Q: Which surface of the target does this minibinder cover?

A: It covers an exposed strand edge, the loop leading into it and a neighbouring helix on a bacterial protein containing a HicB-like antitoxin domain. All structures here are computer models, and all binding effects are predicted from them rather than measured.

Q: The target sequence is: MKYAIVIEKAENNYSAYVPDLPGCIATGATIDEVEAEIREAIEFHLDGMREDGEPIPPPSSHVEYVDVA

The 92-residue binder starts as: SLDKYKGKNVKLTVKVGELIRRYTLKIIDAEEEDGYVYFYLIGENGEEYEIPVPIDPETGEINRNEFLLELGRVLAEELSKEEARIAAALRQ

The predicted pose of the binder on its target:
């Protein structure tokens, strides 16, 4: 199962979030690190949702880069 | 109306270093001031949070993702301090 992630540069690190899983967040010192951290956060988040009896949202977001003037 | 937010639970998963935590917070109040909504939340441990979120002038609504990101940043900073305290204790 593939969830899209968004990585943002912060003042002293990087933050990542998951558009289809609101509230799933990780930080890391590098892009590679935060990618690993958000992967673990997703697994933990889904486990928490299952424990709470919440339905798992399927991945439905697509991220695209577009050229602008 | 901001009353629609009162009493709602907000759940987040935050990972910082070796610590990962699932939070459940409750919105206890929300107030509009100067183009922002200020959300007041309380966590399961009784910790209180104030989260400002800008109002979109075209829709009159706040962005849920923007709210969750700001709250997540605050929780991540708090969790990072806890990680540092634990790391210092383990070195002793």
């Amino acid at each position: 199962m593939k969830y899209a992630i968004v990585i943002e540069k912060a003042e002293n690190n990087y933050s990542a979030y998951v558009p289809d899983l609101p509230g799933c967040i990780a930080t890391g010192a590098t892009i590679d690190e935060v990618e690993a951290e958000i992967r673990e956060a997703i697994e933990f988040h889904l486990d928490g949702m299952r424990e709470d009896g919440e339905p798992i949202p399927p991945p439905s977001s697509h991220v695209e880069y577009v050229d602008v003037a | 109306s901001l009353d629609k937010y009162k009493g709602k639970n907000v759940k987040l998963t935050v990972k910082v270093g070796e610590l990962i935590r699932r939070y459940t917070l409750k919105i206890i109040d929300a107030e509009e001031e100067d183009g922002y909504v200020y959300f007041y939340l309380i966590g399961e441990n009784g910790e209180e949070y104030e989260i400002p979120v800008p109002i979109d002038p075209e829709t009159g609504e706040i962005n849920r993702n923007e709210f969750l990101l700001e709250l997540g940043r605050v929780l991540a900073e708090e969790l990072s301090k806890e990680e540092a305290r634990i790391a210092a204790a383990l070195r002793q």

How do they fit together?

A: The binder's first strand pairs with the target's edge: binder Thr13 makes backbone hydrogen bonds to target Gly23 and Ile25, and binder Lys15 to target Ile25 and Thr27. Side chains from the binder's first two strands meet the target helix, while its own helix rests against target Tyr17 and Pro22. This design is the initial running best.

Q: Could p.Leu12Phe with p.Ile20Thr cost the binder some of its grip?

A: Yes, the predicted grip loosens. Binder Leu12, on the first strand, lies against target Gly23, and binder Ile20, on the second, against target Phe44. Phenylalanine may crowd the loop, and threonine offers less nonpolar surface, but the candidate has no reliable pose to confirm either idea.

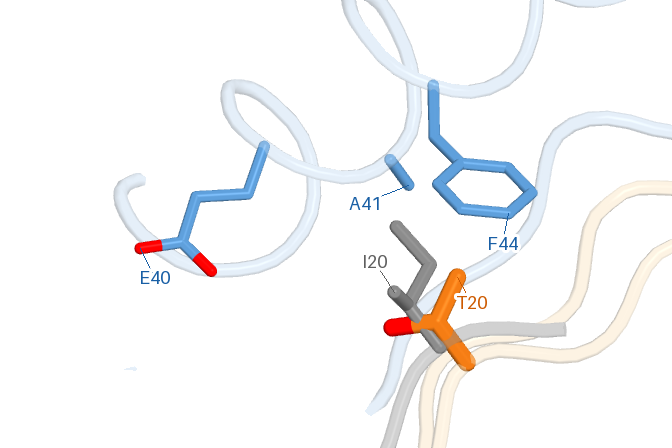
The p.Ile20Thr site, with the old side chain gray, the new one orange, and target Glu40, Ala41 and Phe44 blue. These views use one predicted model apiece and draw its polar contacts as dashes; the text follows the consensus of the predictions, so the two can differ.

Q: Does the p.Lys15Ile candidate bind less or more avidly than the running best?

A: About equally, by prediction, so it is not kept. Isoleucine preserves the backbone pairing and the packing against target Ala26, Glu37 and Glu40, and adds Ala41, but loses lysine's salt bridges to those glutamates. New contacts elsewhere may compensate: binder Gly17 hydrogen-bonds to target Glu37, binder Arg73 forms a salt bridge with target Glu8, and binder Ala76 meets target Thr27.

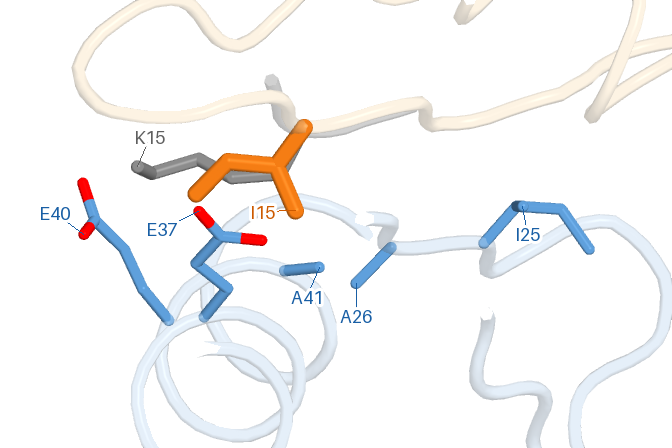
The p.Lys15Ile site with target Ala26, Glu37, Glu40 and Ala41.

Q: What does p.Arg21Ile with p.Arg22Asn do to the strength of the complex?

A: It is predicted to weaken it. On the binder's second strand, Arg22 lies against target Phe44 and Gly48, hydrogen-bonds to His45 and forms a salt bridge with Asp52. The shorter, neutral asparagine keeps only Phe44. That seems the likelier cause, since binder position 21 just grazes Phe44 with either residue.

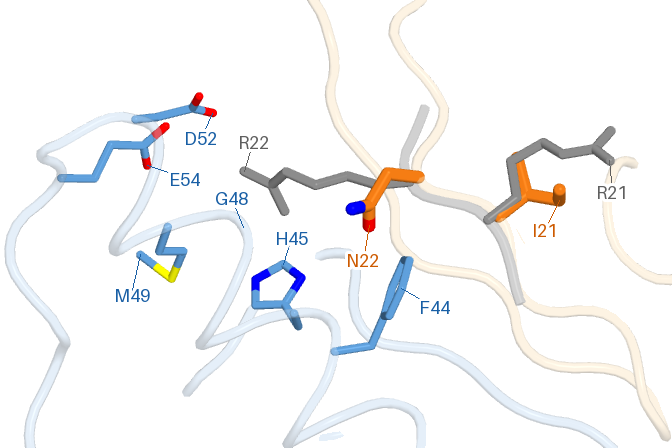
Substitutions p.Arg22Asn and p.Arg21Ile with target Phe44, His45, Gly48 and Asp52.

Q: What does p.Leu12Arg with p.Leu68Phe do to affinity?

A: It lowers predicted affinity sharply. Binder Leu12 and the helix residue Leu68 rest on the target loop, at Gly23 and Pro22 respectively. Larger side chains may not fit there, though the candidate cannot be placed with confidence.

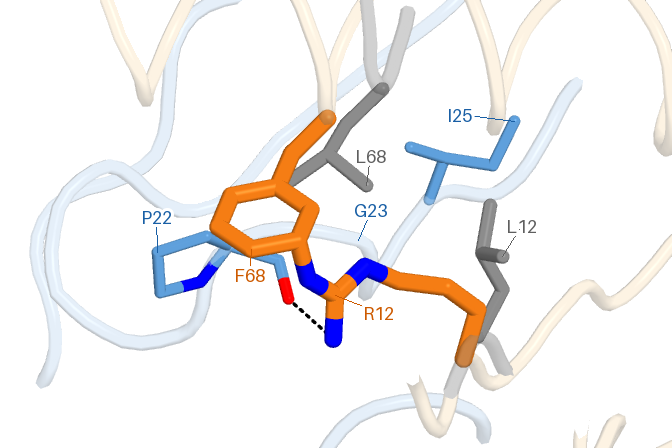
Substitutions p.Leu12Arg and p.Leu68Phe with target Pro22, Gly23 and Ile25.

Q: Is p.Lys11Tyr with p.Thr13Leu a gain, a loss or neutral for binding?

A: A predicted loss. Binder Lys11 forms salt bridges with target Asp52 and Glu54. Binder Thr13 nestles among target Ala41, Phe44 and His45, hydrogen-bonding to the histidine. No dependable pose emerges, but losing either the charge or the small hydroxyl side chain could matter.

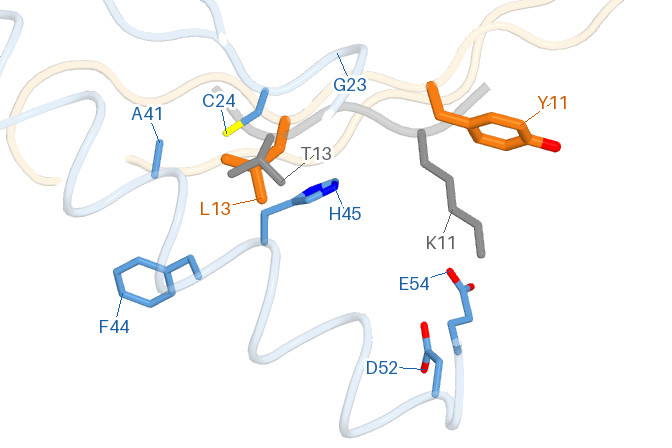
Substitutions p.Thr13Leu and p.Lys11Tyr with target Phe44, His45, Asp52 and Glu54.

Q: Could p.Arg22Leu with p.Leu69Met cost the binder some grip?

A: Yes, it is expected to loosen. Leucine cannot reproduce binder Arg22's polar bonds to target His45 and Asp52, and methionine puts a more flexible chain where binder Leu69 meets target Tyr17. The new arrangement is uncertain, as is each substitution's share.

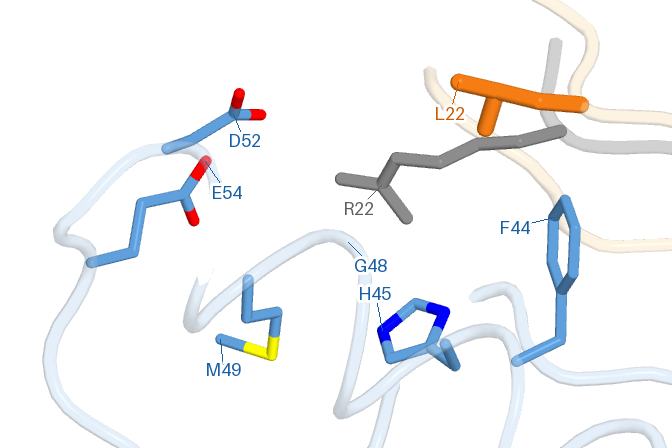
The p.Arg22Leu site with target Phe44, His45 and Asp52.

Q: Does a candidate with p.Val14Ile and p.Arg22Tyr bind less or more avidly?

A: Less avidly, the prediction says. Binder Val14 only brushes target Ile25, whereas binder Arg22 offers target Asp52 a positive charge that tyrosine lacks. That suggests the arginine is the greater loss, although there is no trustworthy pose to check.

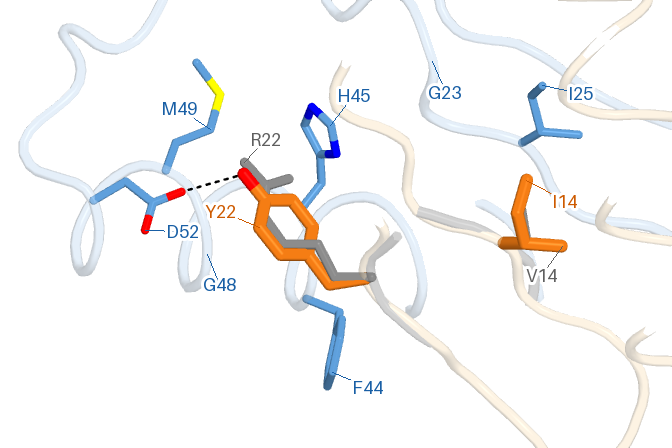
Substitutions p.Arg22Tyr and p.Val14Ile with target Ile25, Phe44, His45 and Asp52.

Q: How does p.Thr13His with p.Leu68Ile affect the strength of the complex?

A: It greatly weakens the modelled complex. A histidine ring may be too large for binder Thr13's niche beside target Ala41 and His45, and isoleucine changes the shape presented to target Pro22. Both remain inferences, because the binder's placement is unresolved.

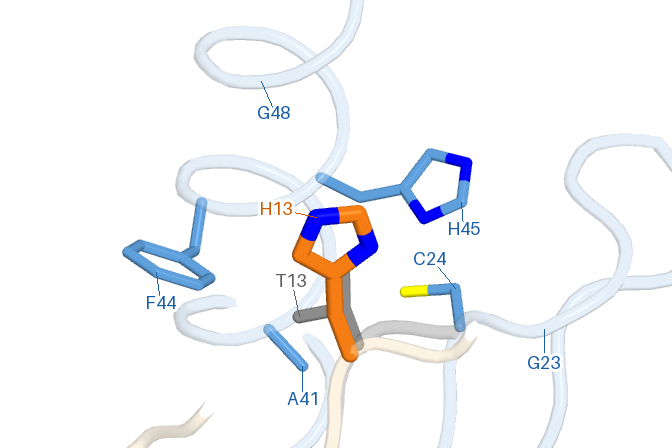
The p.Thr13His site with target Gly23, Ala41, Phe44 and His45.

Q: What happens to affinity with p.Ile20Leu and p.Arg22Leu?

A: Computed affinity falls, so the starting design remains the running best. Both binder positions normally touch target Phe44. Leucines could suit that ring, but offer nothing to the charged Asp52 nearby. Where they actually settle is unclear.

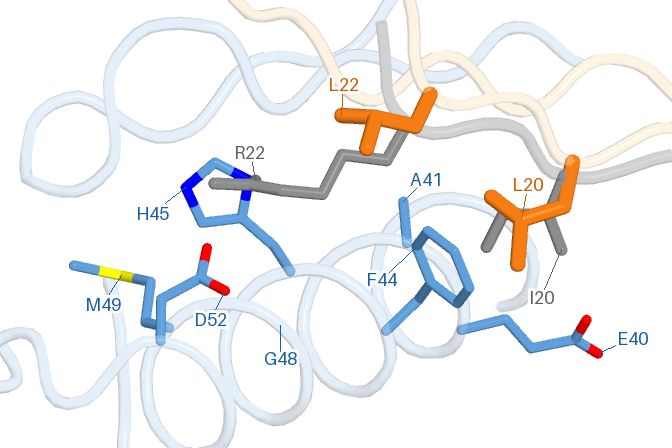
Substitutions p.Arg22Leu and p.Ile20Leu with target Glu40, Phe44, His45 and Asp52.

Q: How would you label p.Arg64Leu with p.Arg73Tyr: gain, loss or neutral?

A: A large predicted gain, and both helix substitutions enter the running best. Binder Arg73 has no steady partner, whereas Tyr73 hydrogen-bonds to target Glu8 and Ser15 and packs against Ser15 and Ile25. A ring tipped with a hydroxyl suits this partly nonpolar, partly polar patch. Binder Leu64 gives up the arginine's contact with target Pro22, so tyrosine is the likelier contributor, though the pair is not separated.

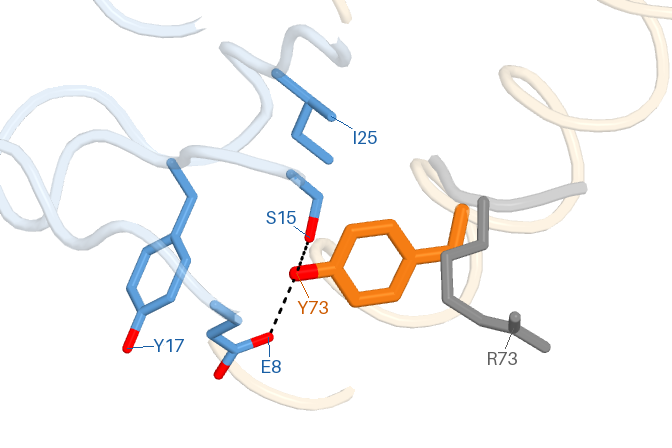
The p.Arg73Tyr site with target Glu8, Ser15, Tyr17 and Ile25.

Q: Could p.Lys81Glu cost this running best some grip?

A: Yes, the predicted grip slackens. Neither residue at this binder helix position touches the target steadily, so contacts do not explain it. Adding negative charge against an acidic target is one possible reason.

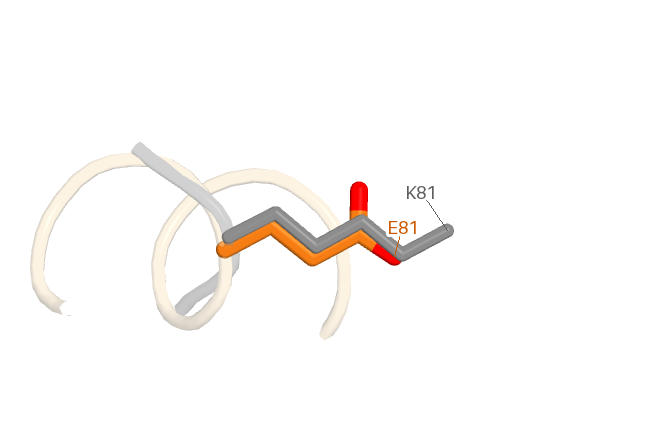
The p.Lys81Glu site, with no target residue close enough to draw.

Q: Is binding less or more avid with p.Asn65Gln?

A: It is predicted to be about equally avid, and the asparagine stays. On the binder helix, Asn65 skims target Pro22, while the longer glutamine skims target Pro19. Binder Arg22 also loses its hydrogen bond to target His45, which suggests that this bond alone is not decisive.

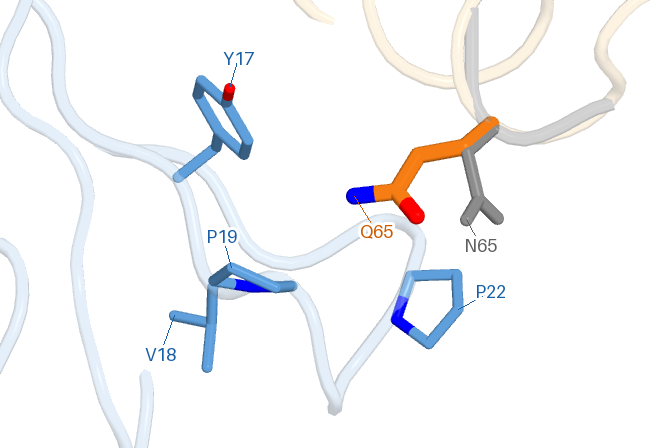
The p.Asn65Gln site with target Tyr17, Pro19 and Pro22.

Q: What does p.Arg21Lys with p.Tyr73Glu do to the complex's strength?

A: It weakens it greatly in the prediction. Binder Glu73 loses the tyrosine's contacts and brings a negative charge close to target Glu8, probably causing repulsion. Binder position 21 still only grazes target Phe44, and a new contact between binder Ile20 and target Ala41 does not make up the difference.

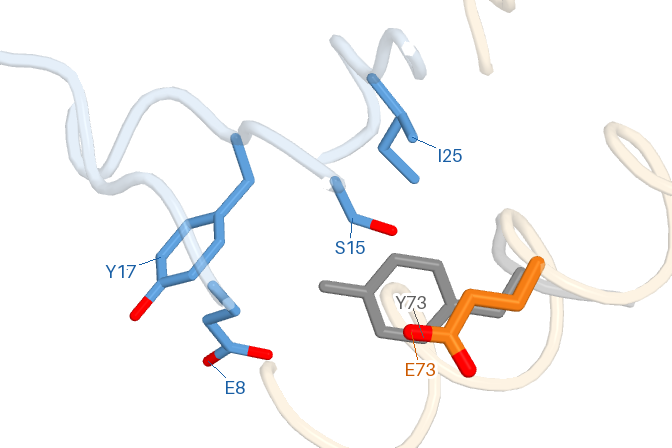
The p.Tyr73Glu site with target Glu8, Ser15 and Ile25.

Q: What does p.Ile20Lys with p.Tyr73Gln do to affinity?

A: It lowers expected affinity. Binder Gln73 keeps a hydrogen bond to target Ser15, but loses the bond to Glu8 and the ring's packing. Binder Ile20 lies against target Glu40 and Phe44 in the running best; lysine keeps Phe44 and forms a salt bridge with Glu40. Nearby, target Ala41 passes from binder Thr13 to Lys15, which leaves target Ala26, and binder Arg22 moves its hydrogen bond from target His45 to Phe44's backbone. The missing ring plausibly matters, but so might these shifts.

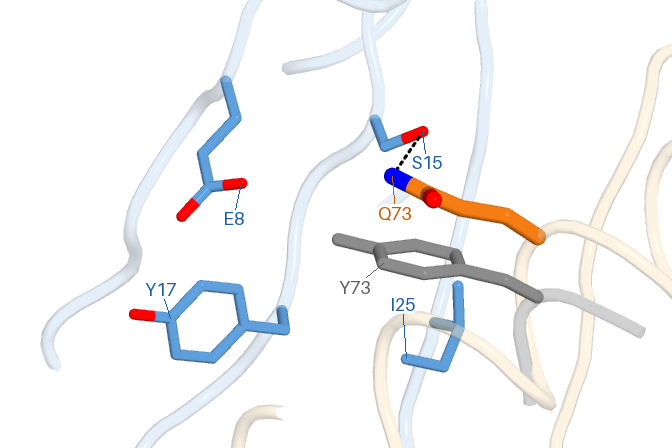
The p.Tyr73Gln site with target Glu8, Ser15 and Ile25.

Q: Is p.Leu12Ile with p.Val14Arg a gain, a loss or neutral?

A: A large predicted loss. These binder residues flank Thr13, with Leu12 against target Gly23 and Val14 just reaching target Ile25. Altered branching or a long charged chain could disturb strand pairing, but no convincing pose is available to show it.

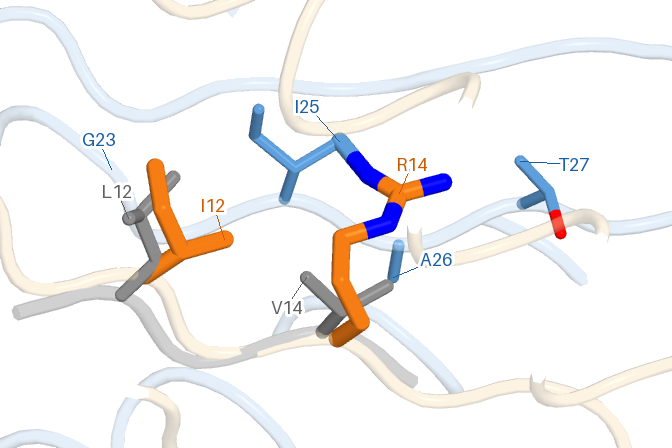
Substitutions p.Val14Arg and p.Leu12Ile with target Gly23, Ile25 and Thr27.

Q: Could p.Leu68Ile with p.Leu69Met cost any grip?

A: Yes, the modelled grip loosens. Binder position 68 still meets target Pro22, and position 69 keeps the running best's contacts with target Tyr17 and Ile25. However, binder Tyr73 no longer rests on Ile25, so these conservative changes may act by unsettling a neighbour.

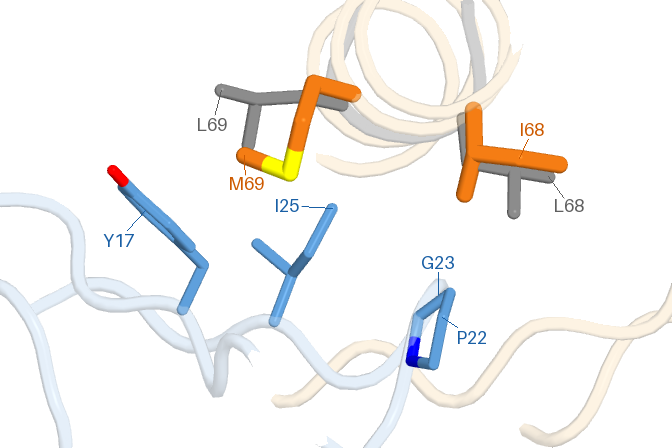
Substitutions p.Leu69Met and p.Leu68Ile with target Tyr17, Pro22 and Ile25.

Q: Does the p.Phe39Leu candidate bind less or more avidly than the running best?

A: More avidly, by prediction, and it becomes the running best. Position 39, on the binder's third strand, has no lasting target contact before or after, so the contacts offer no explanation. An adjustment within the binder's own fold is conceivable.

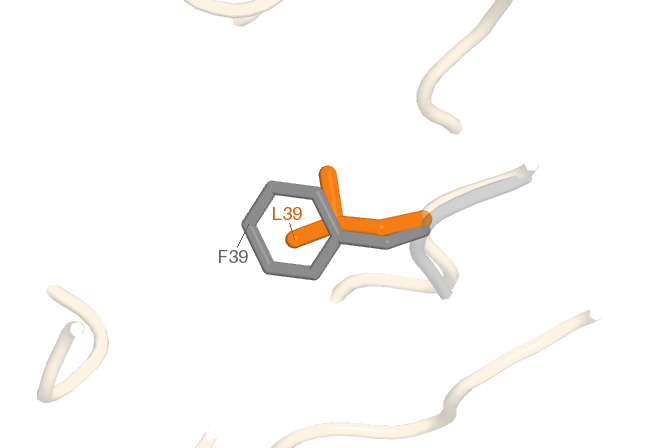
The p.Phe39Leu site, with no target residue near enough to draw.

Q: Which design comes out best overall?

A: The one carrying p.Phe39Leu, p.Arg64Leu and p.Arg73Tyr, which is predicted to bind far better than the start and has a confidently modelled interface. Its sequence is: SLDKYKGKNVKLTVKVGELIRRYTLKIIDAEEEDGYVYLYLIGENGEEYEIPVPIDPETGEINLNEFLLELGYVLAEELSKEEARIAAALRQ

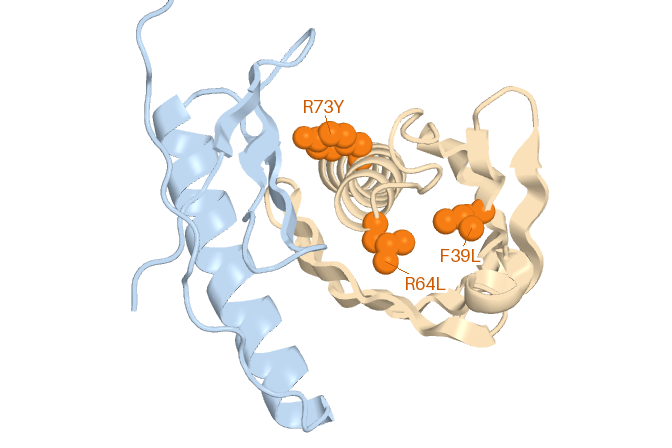
The whole final complex, with the target pale blue, the binder pale orange and side chains that differ from the start as orange spheres.

Q: What does this target want from a binder?

A: The predictions favor a strand paired to the target's edge through binder positions 13 and 15, with a small polar threonine at 13. Position 15 accepts lysine or isoleucine. They also favor positive side chains at binder positions 11 and 22, facing the acidic patch around target Asp52, and isoleucine at 20 against target Phe44. Binder leucines at 12, 68 and 69 cover the target's loop and adjoining sheet, while tyrosine at 73 supplies a ring for target Ile25 and a hydroxyl for target Glu8 and Ser15.

They disfavor candidates that replace binder Arg22, enlarge Thr13, reshape those leucines or put glutamate at 73 or 81. Most of those substitutions come in pairs, so the preference at any one position remains an inference.